Designing a minibinder for a bacterial DUF3870 protein

The surface this binder covers is a stretch of beta strands, bordered by loops and a helix, on a bacterial DUF3870 domain-containing protein. The binder has 63 residues and lays two helices across it. Nothing here is measured: all structures and binding effects are computed.

Target sequence: MEYGKDTIFITGVAKPAKDDPIASIYDVFFISLIVDKNTDRIVNISCNTASNMTGDFIRSLLIDRNMAEDLGAMEGEIRSRFFGLVQKALIVSLKDAYNRYMMVKKNK

Starting binder: SDEEDLELSLQSAIDLLAELDKYKISSPHVVEFVEEALKFFEAHGAGDDPEFQSLVKKVLARN

Predicted starting complex, target first:
């Protein structure tokens, strides 16, 4: 995929608490996004999941969503449709990425 | 500006690389992240940043 000048690379991190069941598997859960900053659309996404099937499903929930306006909708989709052990970590990491993206938007 | 946006983007990648190095994370997903970051920042003319390259080397050495 070619990366145009209008795209931006954004990351988000979640570090599960000691009492979270996934803490024995993940020291760090992360998400990386490529976002078109003119349309705010998520163009590409990856995260450290245990399987390709899980990664593909998460991608289907988030791709082409509006990173600036759809955080609530994306969280709702994750909570209602993704019942994996990393649900909370995914939401936390997505919110971290959102905060970083909004710093970019504030520069305008 | 586009330069400020790119600096924020690069800092985002650097921060994740630093976490991955700190916690000594090793997985195919780390390699995927690093490869995408290298590709993105090279395409945008920011791949030569010394801190970025140093962390990339540290993280990849573990993987």

Each trial edits the parent sequence, meaning the best design so far, and is compared with it. Edited positions always belong to the binder.

Trial 1 pairs H to K at position 29 with E to Q at position 32, both in the second helix. H29 rests on target N48 and T49 and hydrogen-bonds to the T49 backbone, while E32 has no lasting contact. Do the edits favour complex formation?

Prediction: favoured, and both are carried forward. K29 keeps the backbone bond and gains another to target T49, while Q32 grazes target S46. Lysine's reach may suit this polar loop, though this trial cannot divide the credit.

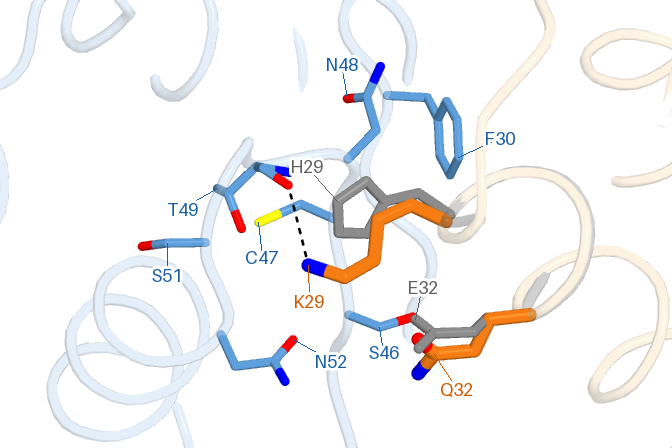
H to K at position 29 and E to Q at position 32 near target S46, N48 and T49, with old side chains gray, new ones orange and target residues blue. Throughout, dashed lines are the polar contacts of just the one model drawn; the text goes by what most predictions agree on, which may be fewer bonds.

Trial 2 is D to E at position 2, where the first helix begins and D2 forms a salt bridge with target K37. Which way does binding move?

Prediction: neither way, so the parent sequence stands. The glutamate only brushes target K5 and K37, suggesting that this bridge matters little.

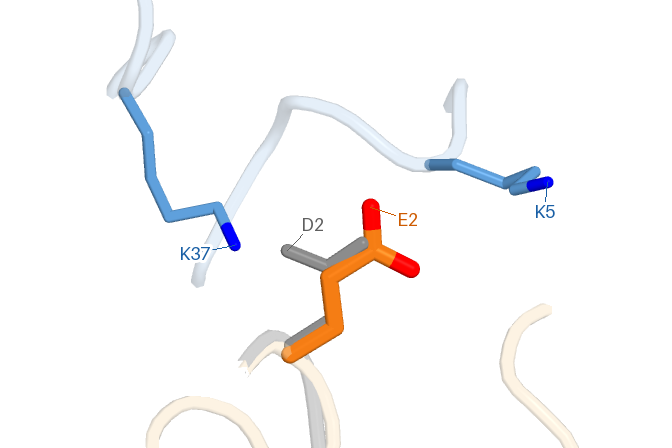
D to E at position 2, with target K5 and K37.

Trial 3 is K to H at position 29, replacing the lysine that touches target N48 and bonds to T49. Is the complex more or less stable?

Prediction: less stable. Histidine keeps the backbone bond but loses the additional one to target T49. Since binder Q32 stays in place, this isolates lysine as the preferred residue, perhaps for that bond.

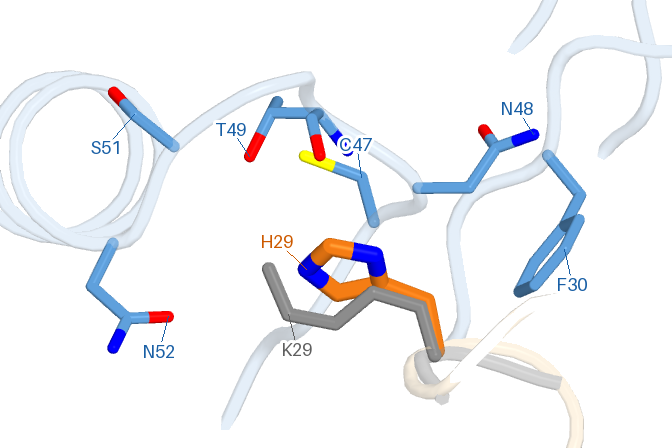
K to H at position 29, with target N48 and T49.

Trial 4 is A to M at position 37, where the second helix sits against target F9. Is it true that binding is unaffected?

Prediction: no, it drops sharply. Methionine still meets target F9, but binder F33 loses that ring and binder K29 loses its backbone bond. The larger side chain probably pushes the helix out of place.

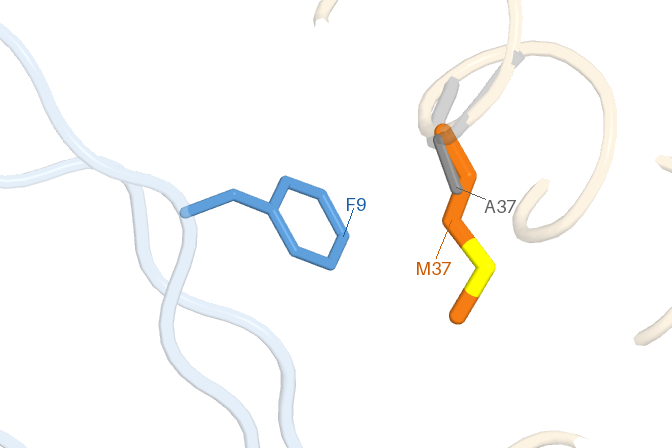
A to M at position 37, with target F9.

Trial 5 combines L to N at position 20 with K to Y at position 29. L20, in the first helix, lies on target F30, and K29 bonds to target T49. Would skipping this pair mean missing a better binder?

Prediction: no, binding declines steeply. The variant has no reliable placement on the target, so contacts cannot explain the result. Giving up a hydrophobic partner for target F30, losing the lysine, or both could be responsible.

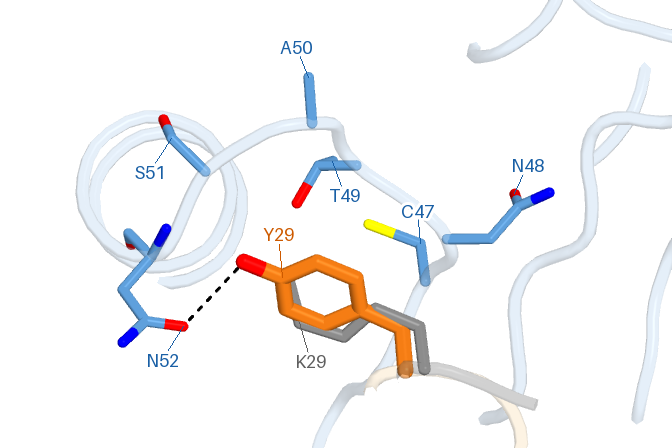
K to Y at position 29, with target N48, T49 and N52.

Trial 6 is S to Y at position 9, where the first helix hydrogen-bonds to the backbone of target F9. Is complex formation favoured or disfavoured?

Prediction: strongly disfavoured. Tyrosine touches target I8, F9 and V104, but the serine's bond disappears, as do bonds from the second helix to target S46 and the T49 backbone. The ring seems too bulky for so close an approach.

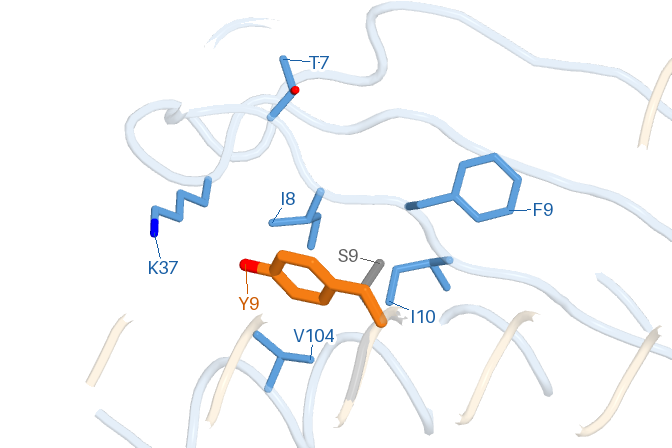
S to Y at position 9, with target I8, F9 and V104.

Trial 7 is L to M at position 8, which leans on M103 and V104 in the target's helix. In which direction does binding change?

Prediction: no real change. Methionine keeps both partners and reaches target N107. Either hydrophobic side chain appears to suit this patch.

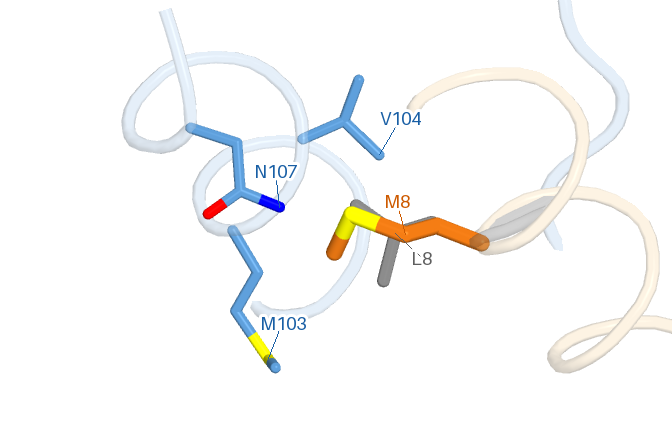
L to M at position 8, with target M103, V104 and N107.

Trial 8 is L to F at position 16, a first-helix residue nestled against target T11 and F30. What happens to the stability of the complex?

Prediction: it is much less stable. Phenylalanine adds target V13, but binder S12 loses its backbone-involving hydrogen bonds with target T11. The rigid ring may prise the helix away from the strand.

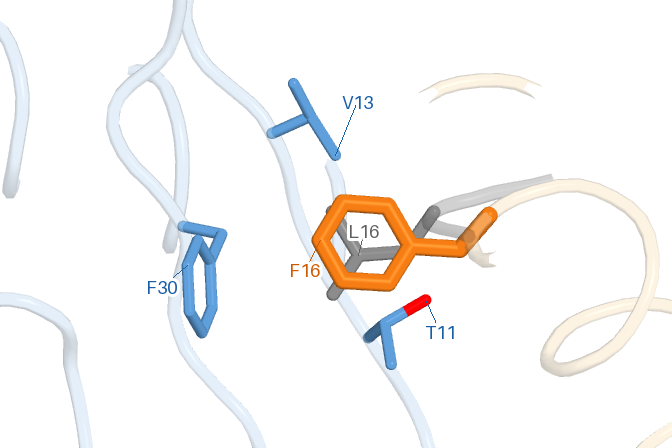
L to F at position 16, with target T11, V13 and F30.

Trial 9 is F to I at position 33, where the second helix meets target F9 and F30. Does this leave binding unaffected?

Prediction: no, binding drops. Isoleucine touches both rings and target S32, while binder K29 trades its backbone bond to target T49 for a bond to N52. A flat aromatic side chain probably fits here better than a branched one.

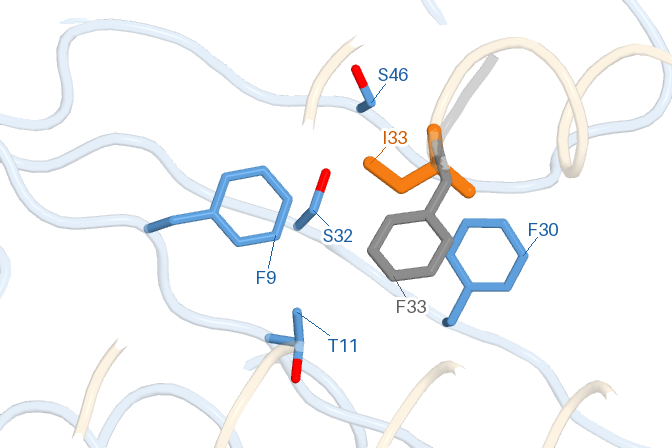
F to I at position 33, with target F9, F30 and S32.

Trial 10 is A to E at position 43, late in the second helix, where alanine has no persistent target contact. Would leaving it out mean missing a better binder?

Prediction: yes, it binds better and joins the parent sequence. E43 rests against target M1 and hydrogen-bonds to the backbone of target E2. A longer polar side chain apparently extends the interface to the target's N-terminus.

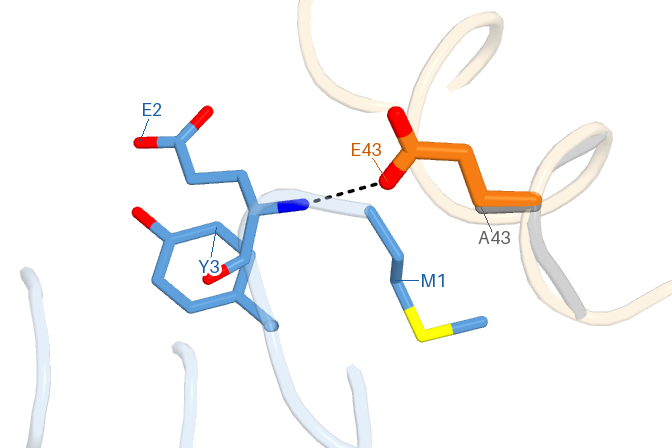
A to E at position 43, with target M1, E2 and Y3.

Trial 11 is K to R at position 39, in the second helix, where lysine now forms a salt bridge with target E2. Is complex formation favoured?

Prediction: it is essentially unaffected. Arginine makes the same bridge, so either positive side chain seems adequate.

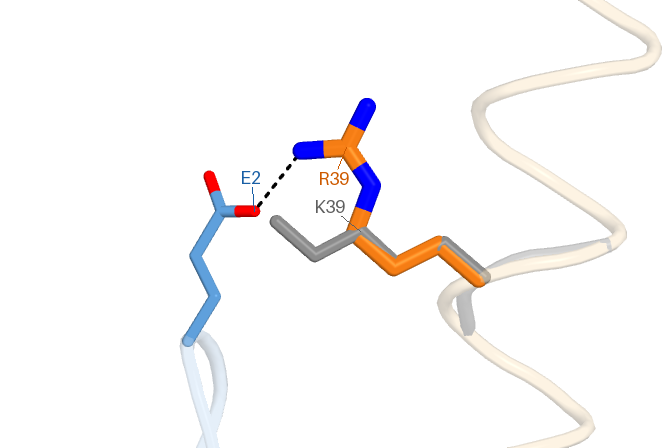
K to R at position 39, with target E2.

Trial 12 revisits D to E at position 2 in the updated parent sequence, where D2 still pairs with target K37. Does binding go up or down?

Prediction: it stays about level. This time glutamate keeps the bridge, though it also approaches the like-charged target D6. The attraction and repulsion may cancel, or both may be minor.

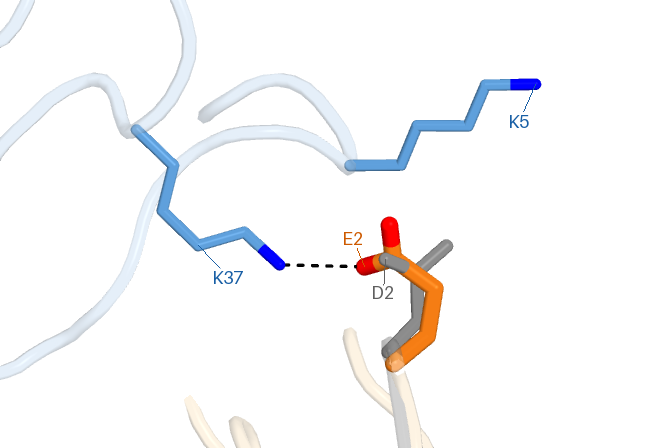
D to E at position 2, with target K5 and K37.

Trial 13 is E to Q at position 43, which touches target M1 and bonds to the target E2 backbone. Does the complex gain or lose stability?

Prediction: it is about equally stable, and E43 stays. Glutamine rests on target E2 and bonds to the Y3 backbone instead. The advantage over alanine therefore seems to come from reach and hydrogen bonding rather than charge.

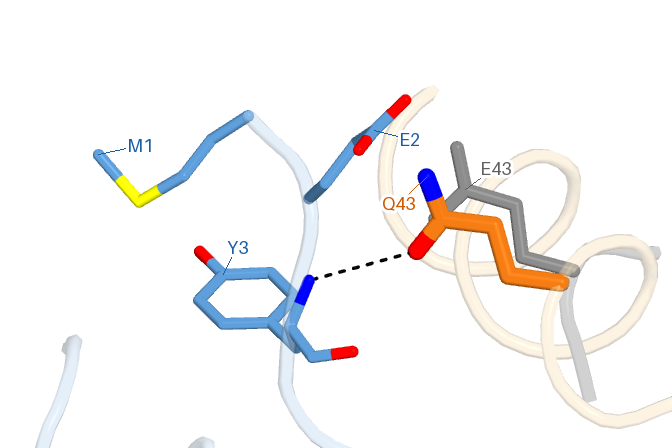
E to Q at position 43, with target M1, E2 and Y3.

Trial 14 is I to S at position 25, in the loop between the binder's helices, against target D27 and V28. Is it true that binding is unaffected?

Prediction: yes, essentially. Serine only skims target V28, while binder Y23 picks up target D27. Hydrophobic bulk looks dispensable at this edge.

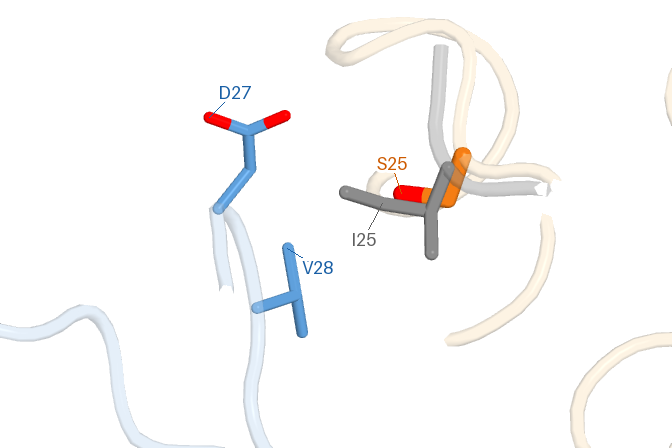
I to S at position 25, with target D27 and V28.

Trial 15 joins D to V at position 5 with E to K at position 42. D5, in the first helix, forms salt bridges with target K37 and K108 and touches V104, while E42 has no regular contact. Would passing over these edits forfeit a better binder?

Prediction: no, it binds about the same. V5 lies against the same target residues, and K42 remains unengaged. Nonpolar packing may make up for the lost bridges.

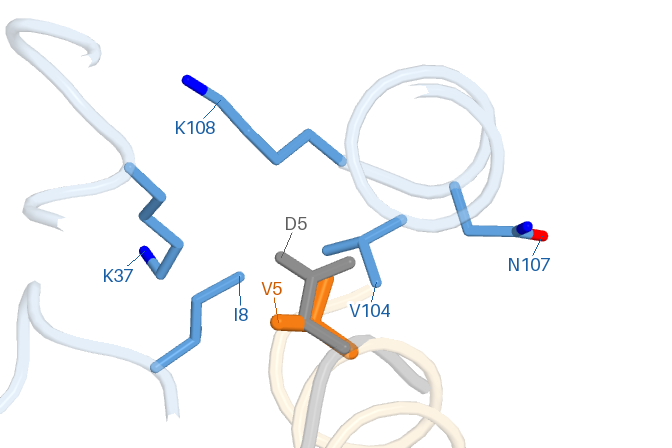
D to V at position 5, with target K37, V104 and K108.

Trial 16 makes D to L at position 5 and E to L at position 36. D5 bridges to target K37 and K108, and E36, in the second helix, hydrogen-bonds to target S46. Do the edits favour the complex?

Prediction: they disfavour it. L5 retains only target K37, L36 settles on target Y3, F9 and I34, and binder D2 loses its bridge. The new packing may not repay the combined polar losses, but neither edit can be singled out.

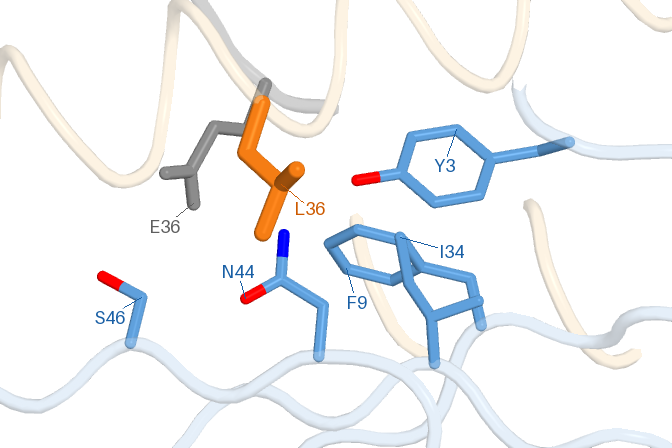
E to L at position 36, with target Y3, F9, I34 and S46.

Trial 17 brings E to K at position 19 and Y to M at position 23, late in the first helix. E19 forms a salt bridge with target K15, and Y23 lies on target K15 and V28. Which way does binding shift?

Prediction: no appreciable shift. K19 turns to target V13, and M23 touches target K15 and D27. Tolerance of a charge reversal suggests that this rim is forgiving.

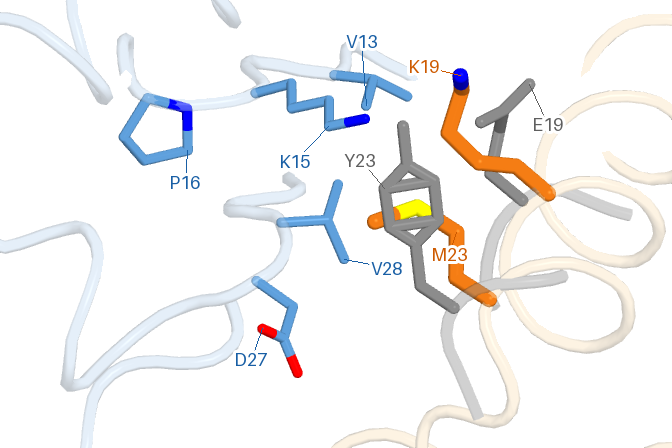
E to K at position 19 and Y to M at position 23, with target V13, K15, D27 and V28.

Trial 18 couples D to Y at position 5 with E to T at position 36, replacing the residues that bridge to target K37 and K108 and bond to target S46. Is the complex more or less stable?

Prediction: far less stable. Y5 spreads over target I8, K37, V104 and K105, while T36 hardly reaches target Y3, F9 and I34. Crowding by the ring, the lost polar contacts, or both could explain it.

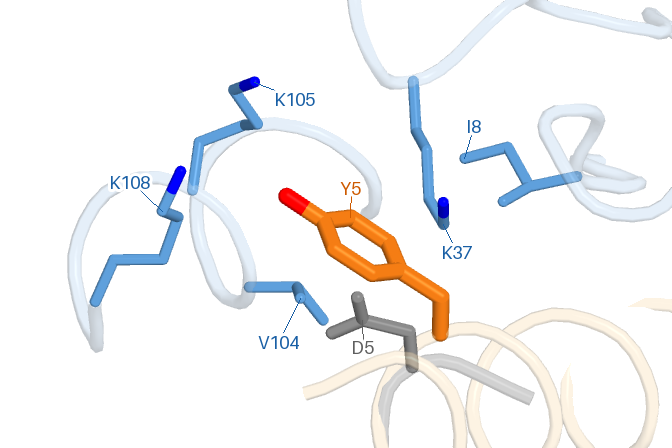
D to Y at position 5, with target I8, K37, V104 and K105.

Trial 19 is Q to R at position 11 plus E to D at position 36. Q11, in the first helix, grazes target R100, and E36 bonds to target S46. Is binding left unaffected?

Prediction: yes, essentially. R11 stays marginal, and the shorter D36 loses the bond and only brushes target F9. That bond alone therefore seems unlikely to explain the declines in trials 16 and 18.

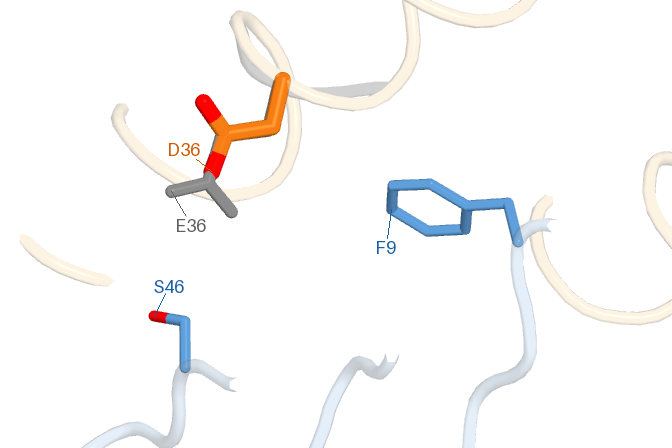
E to D at position 36, with target F9 and S46.

The best design is the one from trial 10, carrying K29, Q32 and E43. It is predicted to bind better than the start, with a confidently modelled interface.

Final binder: SDEEDLELSLQSAIDLLAELDKYKISSPKVVQFVEEALKFFEEHGAGDDPEFQSLVKKVLARN

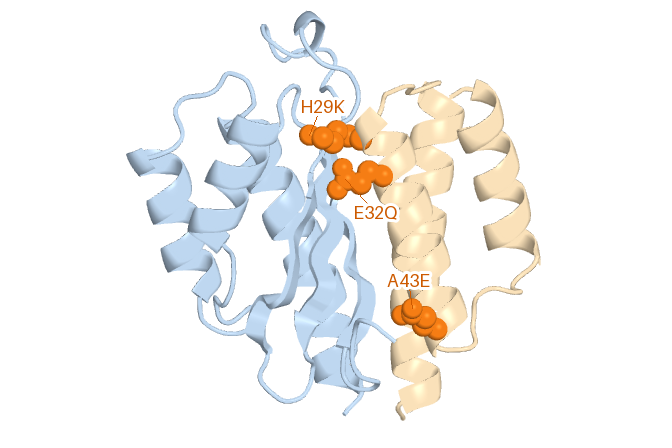
The final complex, with the target pale blue, the binder pale orange and side chains that differ from the start as orange spheres.

The predictions favour a close fit over target F9, T11 and F30. On the binder, that means small residues at positions 9 and 37, leucine at 16 and an aromatic ring at 33. Binder S12 bonds to target T11, while L20 and F40 add hydrophobic cover, though none of these is edited alone. Around that core, the predictions favour lysine at 29 for the target's T49 loop and a long polar side chain, glutamate or glutamine, at 43 for its N-terminus.

Binder positions 2, 8, 19, 23, 25 and 39 tolerate the substitutions tried, without predicted gain. The changes to avoid are extra bulk at 9, 16 or 37 and removing the acids at 5 and 36 together. On this surface, a larger side chain often touches more of the target yet is predicted to bind worse.